Researcher: The target is a DUF4250 domain-containing protein from a Bacteroidales bacterium.

Target sequence: MKTKDDAYAAFERLMNEKEIFRDETLSFEDICAEAGADPEELEKRLIAELGYRGEELVSAYRRIEKVP

Starting antibody Fv, numbered sequentially along each chain: VH: QVQLQQSGPELVKPGASVKISCKASGYTFTDYAMSWVKQRPGEGPEWIGRILPDDGFTSSTGKFKDKATLTADKSSNTAYIHLSSLTSEDSAVYFCAREGEDYTLDYWGQGTTLTVSS VL: DIQMTQSPASLSASVGEAVTITCRLSENILTEIAWYQQKQGKSPQLLVYRDSNLAEGVPSRFSGSGSGTQFSLKINSLQPEDFGTYYCQHTLGITLTFGGGTKLEIK

Backbone model:
Amino acid sequence: MKTKDDAYAAFERLMNEKEIFRDETLSFEDICAEAGADPEELEKRLIAELGYRGEELVSAYRRIEKVP
Amino acid sequence: QVQLQQSGPELVKPGASVKISCKASGYTFTDYAMSWVKQRPGEGPEWIGRILPDDGFTSSTGKFKDKATLTADKSSNTAYIHLSSLTSEDSAVYFCAREGEDYTLDYWGQGTTLTVSS
Amino acid sequence: DIQMTQSPASLSASVGEAVTITCRLSENILTEIAWYQQKQGKSPQLLVYRDSNLAEGVPSRFSGSGSGTQFSLKINSLQPEDFGTYYCQHTLGITLTFGGGTKLEIK
Repeated sequence: MKTKDDAYAAFERLMNEKEIFRDETLSFEDICAEAGADPEELEKRLIAELGYRGEELVSAYRRIEKVP
Repeated sequence: QVQLQQSGPELVKPGASVKISCKASGYTFTDYAMSWVKQRPGEGPEWIGRILPDDGFTSSTGKFKDKATLTADKSSNTAYIHLSSLTSEDSAVYFCAREGEDYTLDYWGQGTTLTVSS
Repeated sequence: DIQMTQSPASLSASVGEAVTITCRLSENILTEIAWYQQKQGKSPQLLVYRDSNLAEGVPSRFSGSGSGTQFSLKINSLQPEDFGTYYCQHTLGITLTFGGGTKLEIK
């Protein structure tokens, strides 16, 4: 079955539209909770699609988005 | 006027390594990420990865993790891509490009042609 | 896997005509898109960012639109200098992904 994962879309919305990564008190697990996502399942997809573990991805967003 | 000047073309044998340079001018080098892009003849661009020159942080796709190493020299405003264990699949034009807002590539180097021939 | 499909792969048009190039994602991942023009033998140049904003110096005959899974680049009143290959670009997470391209030939 190939359909958009609602949890992945919610995570992407939080990261890209709400920029939740800017709140450095939130871990990947915290962001998953906000998205209604299972951290283990979302992390498997992130590794498959992007090659990042969850905390690595959040950290990368924070470092990259510091650059103007 | 932003400028990205790349090193000249390379002709190398399989199994060798090559280092391509990209010298930046016209802006503050450490304020922007630098991307590298591969383009084989007749194909579209393929993003390799980026480096943040300020602290040396890199990210790249899994395809290029073992092939490409990205570095930057802040004192010379120069980014580098090191390509190892070259095969004919690595023959392409390689571009550096500055990352602007929203992960766009707003200024591009002129490209460096790499030819790997036996 | 999320797929990005550009269409058409190529097209021919006359000077003065309007053309539309399309980029489609297989899923709505809430990403914004950029468009690039590449002339033969040259590096790509940014035309559009954030779906619809023109890059500095880009003529107003270019316009971008779309949202969700389908995005378009329109060129009104086509000029001889507009021929070349056009690429869309999405960001998946922090990874940049280019479409397969649309080659525009002037009749």

Modeller: All structures and binding outcomes here are computer predictions, not measurements.

Researcher: If the binder carried H:R50L on its heavy chain and L:N28R on its light chain, would binding get stronger?

Modeller: No, it is predicted to weaken. H:Arg50 originally packs against the target's Ile64, while L:Asn28 only grazes the target's Ala9. The variant has no reliable docked arrangement, so neither mutation can be singled out. The starting design remains the baseline.

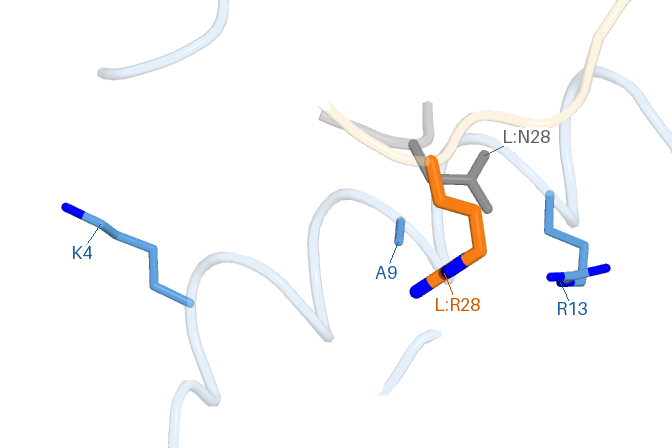
L:N28R near target Lys4, Ala9 and Arg13, with the old side chain gray, the new one orange and target residues blue. These views use one predicted model apiece and draw its polar contacts as dashes; only those that persist from model to model count as bonds in the text.

Researcher: Does L:E27Q give better affinity than the baseline has?

Modeller: No, predicted affinity is about equal. L:Glu27 in CDR-L1 forms a salt bridge with target Arg45. Glutamine hydrogen-bonds to that arginine and also rests against Asp5, which may make up for the lost charge pairing. The baseline keeps glutamate.

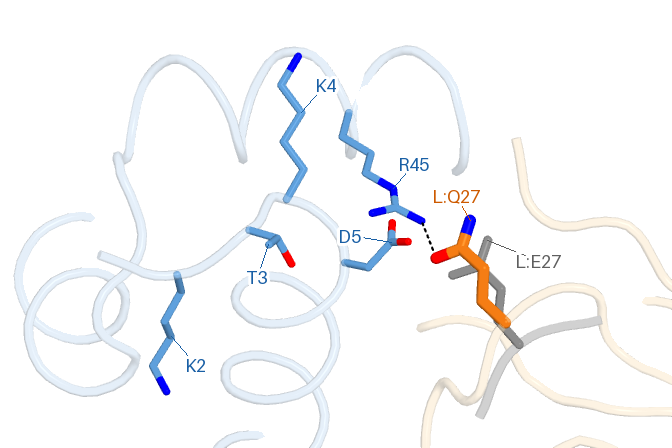
L:E27Q with target Lys2, Thr3, Lys4, Asp5 and Arg45.

Researcher: Could H:Y32F give a tighter hold?

Modeller: No, the modelled hold stays similar. Neither ring makes lasting contact from this CDR-H1 position, so the hydroxyl probably matters little. Elsewhere, L:Ile2 gains a backbone hydrogen bond to target Glu49 and L:Ile29 meets Tyr8, without net benefit. The mutation is dropped.

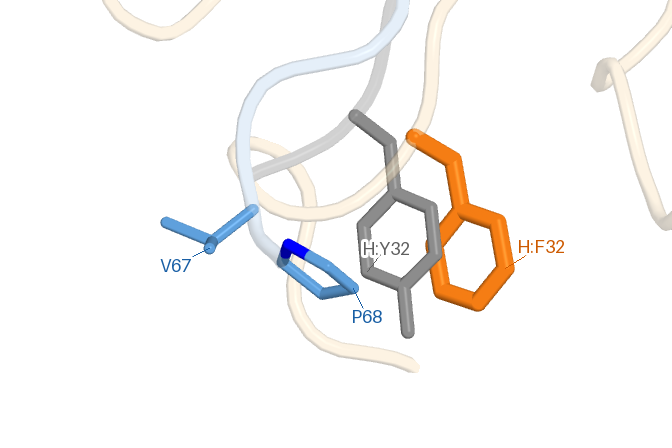
H:Y32F with target Val67 and Pro68.

Researcher: Does L:L30H compromise binding?

Modeller: No, it's a predicted improvement. L:Leu30 in CDR-L1 packs only against target Arg13. Histidine keeps that contact, reaches Ala9 and Glu17, and hydrogen-bonds to Glu17. A ring that can both pack and donate a hydrogen bond seems to suit this charged helix face better than a purely hydrocarbon side chain. This becomes the baseline.

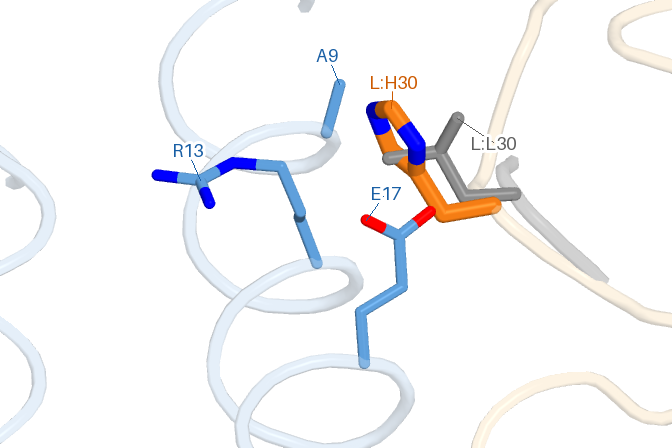
L:L30H with target Ala9, Arg13 and Glu17.

Researcher: Is combining H:D31N, H:R50H and H:L52F harmful or helpful?

Modeller: Very harmful, according to the prediction. In the baseline, H:Asp31 brushes target Val67, H:Arg50 lies against Ile64, and H:Leu52 against Arg63 and Ile64. The variant yields no trustworthy complex and is dropped. Both variants replacing H:Arg50 lose a clear pose, which casts suspicion on that position, but each carries other mutations.

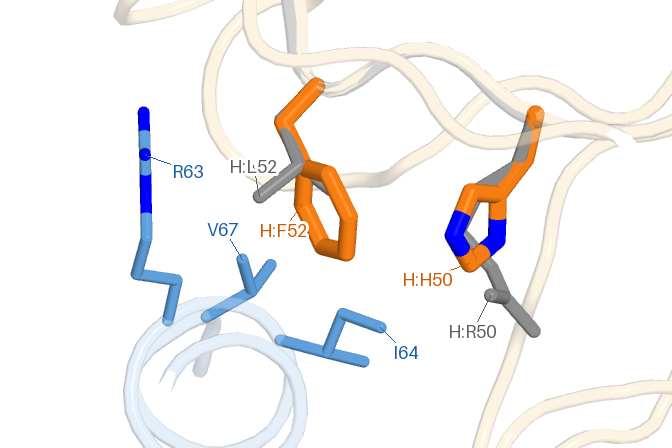
H:L52F and H:R50H laid onto the earlier design's pose, with target Arg63, Ile64 and Val67.

Researcher: With L:E32Y, would binding get stronger?

Modeller: No, it is expected to stay about the same. Neither glutamate nor tyrosine steadily touches the target from this CDR-L1 position, although neighbouring L:Thr31 now meets target Asn16. The baseline is unchanged.

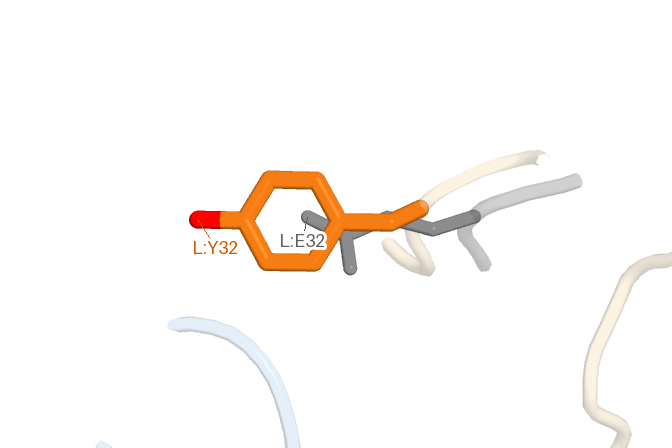
L:E32Y, with no target residue close enough to be drawn.

Researcher: Do H:F57W, L:E32Y and L:L92R together give better affinity?

Modeller: Yes, better predicted affinity. In CDR-H2, H:Trp57 covers target Ala60, Arg63 and Ile64 as phenylalanine does, but with a broader ring. In CDR-L3, L:Arg92 retains leucine's packing on Tyr8 and Leu50 and adds salt bridges to Glu12 and Glu49, though it approaches the like-charged Arg45. L:Tyr32 still makes no steady contact and is neutral alone, so the gain probably comes from one or both of the others. All three enter the baseline.

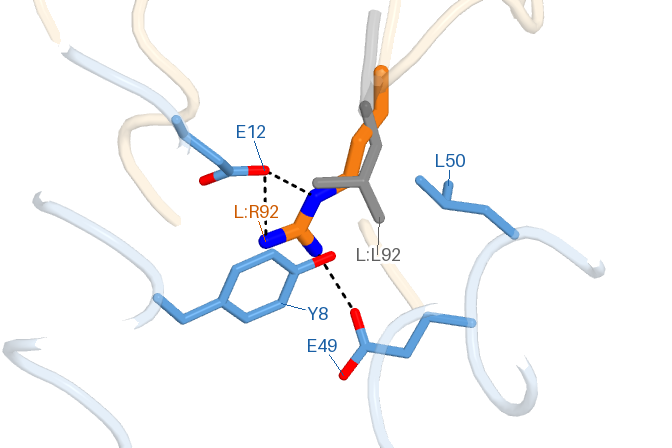
L:L92R with target Tyr8, Glu12, Glu49 and Leu50.

Researcher: Could L:I94Y tighten the hold?

Modeller: No, the modelled hold is much looser. L:Ile94 in CDR-L3 sits among target Tyr52, Ala60, Tyr61 and Ile64. Tyrosine loses Tyr52 and reaches Glu65 with a hydrogen bond. The binder shifts, pulling H:Arg50 off Ile64 and costing H:Tyr103 its packing on Glu65, although H:Lys65 gains a salt bridge to Glu56. The long ring probably fits this hydrophobic patch poorly, and new polar contacts don't compensate. Isoleucine stays.

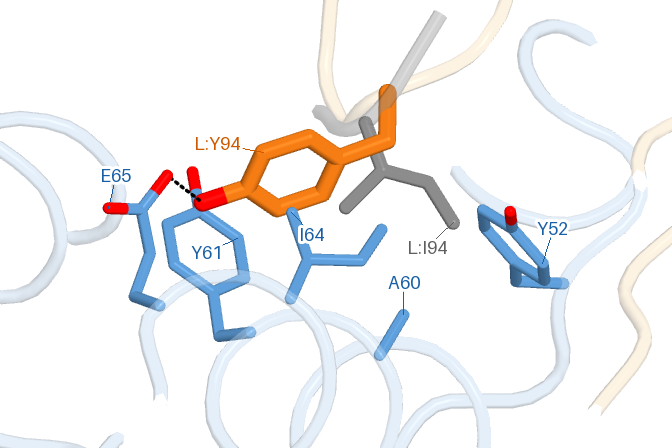
L:I94Y with target Tyr52, Ala60, Tyr61, Ile64 and Glu65.

Researcher: Does pairing H:E101T with H:Y103F compromise binding?

Modeller: No, the prediction improves. Both lie in CDR-H3. H:Glu101 has no stable contact, whereas threonine lightly touches target Glu65. H:Tyr103 packs on Ile64 and Glu65 and hydrogen-bonds to the latter. Phenylalanine keeps the packing, adds Tyr61, and bonds to Glu65 through the backbone. H:Asp102 also gains a backbone hydrogen bond to Glu65, while nearing the like charges of Glu19 and Glu65. Removing an acid near this acidic surface may help, but the mutations aren't separated here. Both join the baseline.

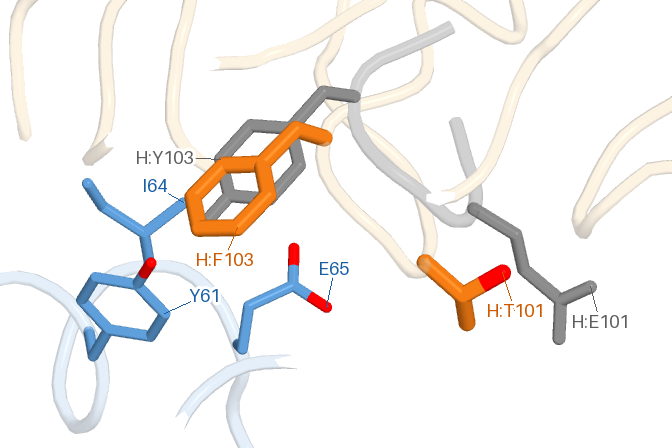
H:Y103F and H:E101T with target Tyr61, Ile64 and Glu65.

Researcher: Is L:R50Q harmful or helpful?

Modeller: Harmful, as modelled. L:Arg50 in CDR-L2 forms a salt bridge with target Glu19, whereas the shorter, neutral glutamine finds no steady partner. H:Ser59 also loses its hydrogen bond to Tyr52, and L:His30 its contact with Ala9. These losses together may explain the decline. The baseline keeps arginine.

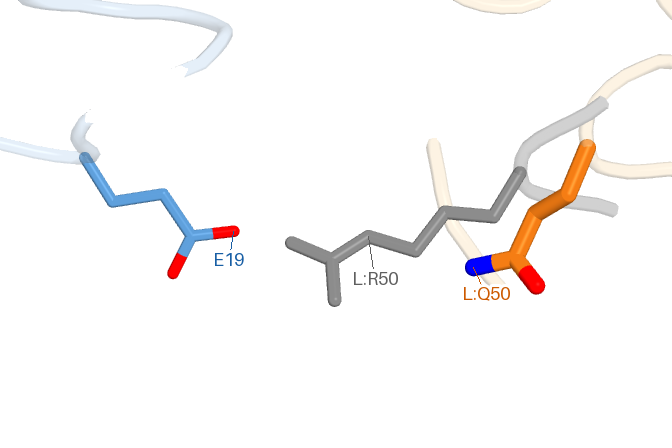
L:R50Q with target Glu19.

Researcher: If the binder carried L:T91F, would binding strengthen?

Modeller: Yes, it is predicted to strengthen. L:Thr91 in CDR-L3 makes no lasting contact, while phenylalanine packs against target Asn16. The larger side chain plausibly fills unused space without disturbing its neighbours. It is carried forward.

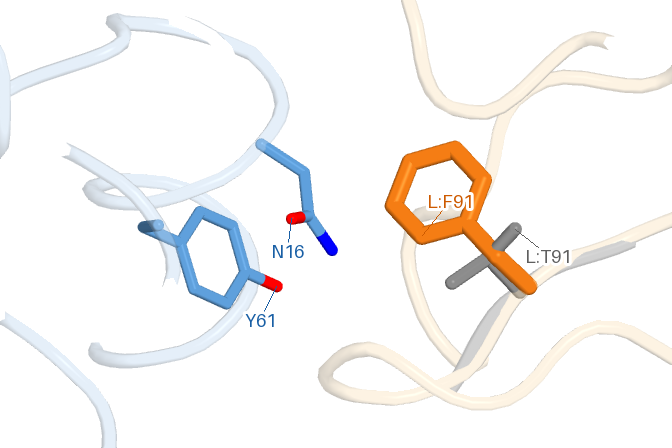
L:T91F with target Asn16 and Tyr61.

Researcher: Does the reversion H:F103Y give better affinity than the baseline has?

Modeller: Yes, computed affinity is better. Tyrosine gives up phenylalanine's contact with target Tyr61, keeps Ile64 and Glu65, and restores its earlier hydrogen bond to Glu65 in place of the backbone one. H:Asp102 loses both its backbone bond and its like-charge encounter with Glu65. The L:Arg50 salt bridge to Glu19 also disappears, so that bridge seems dispensable here. A hydroxyl probably suits Glu65, which hints that H:E101T drives the earlier paired gain. The baseline now has H:Tyr103 with H:Thr101.

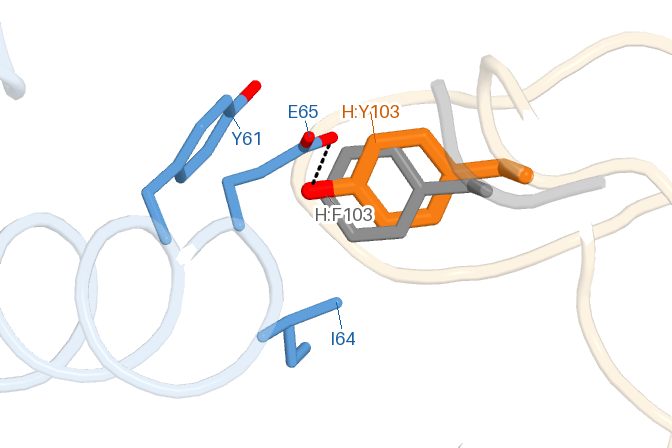
H:F103Y with target Tyr61, Ile64 and Glu65.

Researcher: Could H:W57D with L:Y32T give a tighter hold?

Modeller: No, a far looser one is predicted. Aspartate gives up tryptophan's packing across target Ala60, Arg63 and Ile64 for a salt bridge to Arg63, while H:Asp55 loses its own bridge to that residue. L:Thr32 loses tyrosine's faint contact with Asn16 and Glu17. Losing the broad ring at H:57 is the likelier cause, though it isn't isolated. Neither mutation is kept.

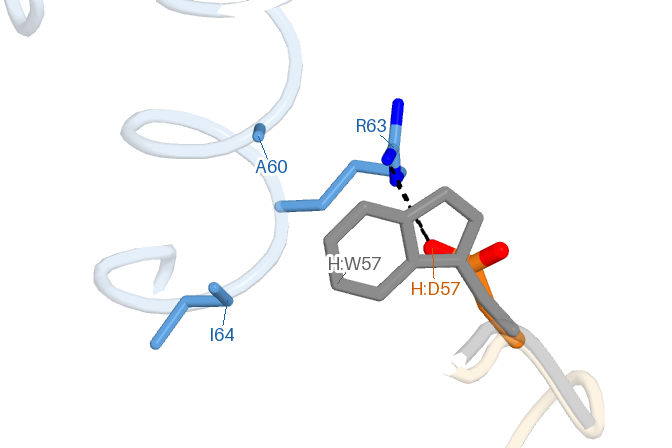
H:W57D with target Ala60, Arg63 and Ile64.

Researcher: Does L:R92H compromise binding?

Modeller: No, it's a computed improvement. Histidine gives up arginine's salt bridges to target Glu12 and Glu49, but also avoids the like charge of Arg45. It still packs on Tyr8 and Leu50, now packs on Glu49 too, and hydrogen-bonds to Tyr8. Among these mixed charges, a compact polar ring may fit better than a long cation. It enters the baseline.

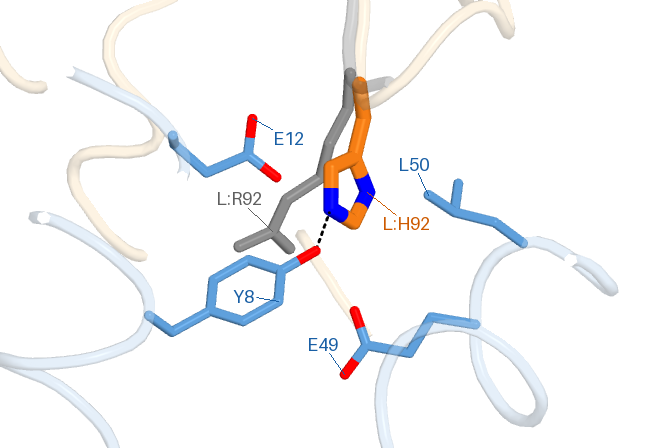
L:R92H with target Tyr8, Glu12, Glu49 and Leu50.

Researcher: Is H:D55S harmful or helpful?

Modeller: Neither, by the prediction. H:Asp55 in CDR-H2 forms a salt bridge with target Arg63, which serine only skims. Meanwhile, L:Ile29 packs on Glu12 and L:His92 hydrogen-bonds to it. Either the bridge contributes little or those gains offset its loss. Aspartate stays.

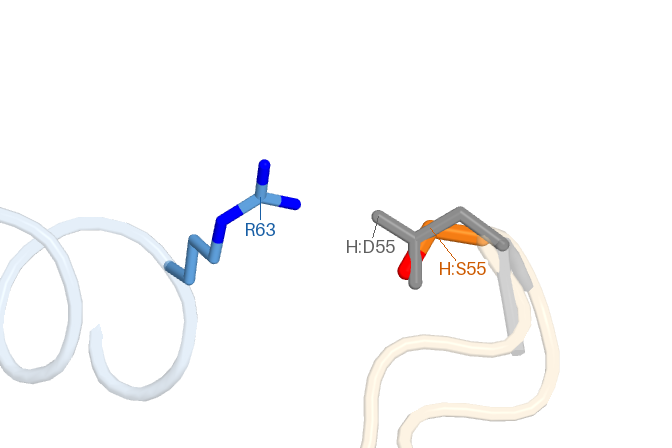
H:D55S with target Arg63.

Researcher: Which design comes out best overall?

Modeller: The one carrying H:F57W, H:E101T, L:L30H, L:E32Y, L:T91F and L:L92H. It has a confidently modelled interface and is predicted to bind far better than the starting design.

Its sequence: VH: QVQLQQSGPELVKPGASVKISCKASGYTFTDYAMSWVKQRPGEGPEWIGRILPDDGWTSSTGKFKDKATLTADKSSNTAYIHLSSLTSEDSAVYFCAREGTDYTLDYWGQGTTLTVSS VL: DIQMTQSPASLSASVGEAVTITCRLSENIHTYIAWYQQKQGKSPQLLVYRDSNLAEGVPSRFSGSGSGTQFSLKINSLQPEDFGTYYCQHFHGITLTFGGGTKLEIK

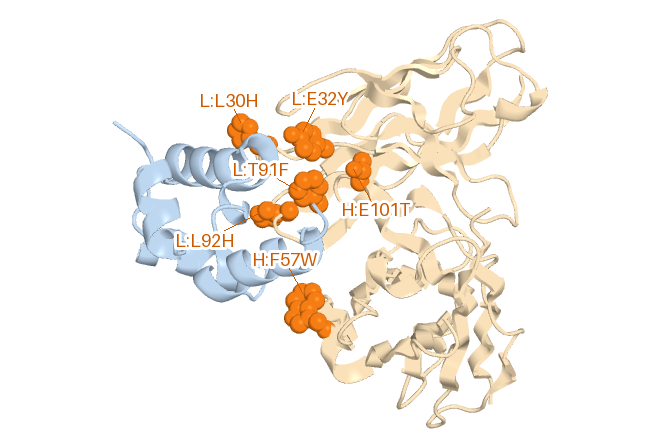
The whole final complex, with the target pale blue, the binder pale orange and side chains that differ from the start as orange spheres.

Researcher: What does this target want from a binder?

Modeller: The predictions favor close packing on the target helix spanning Leu57 to Glu65. That means a branched hydrophobic residue at L:94, a broad aromatic at H:57, and tyrosine at H:103 to hydrogen-bond with Glu65. H:Arg50 and H:Leu52 pack alongside, and the backbone of L:Gly93 bonds to Tyr61.

Along the target's Tyr8 to Glu17 helix, they favor rings: histidine at L:30 for Glu17, histidine at L:92 for Tyr8 and nearby Leu50, and phenylalanine at L:91 against Asn16.

Salt bridges appear more negotiable. L:27 and H:55 each tolerate a neutral polar residue, although L:50 does better as arginine than glutamine. The predictions argue against a bulky tyrosine at L:94 and, less certainly because those mutations come in combinations, against replacing H:Arg50 or trading the ring at H:57 for a small acid.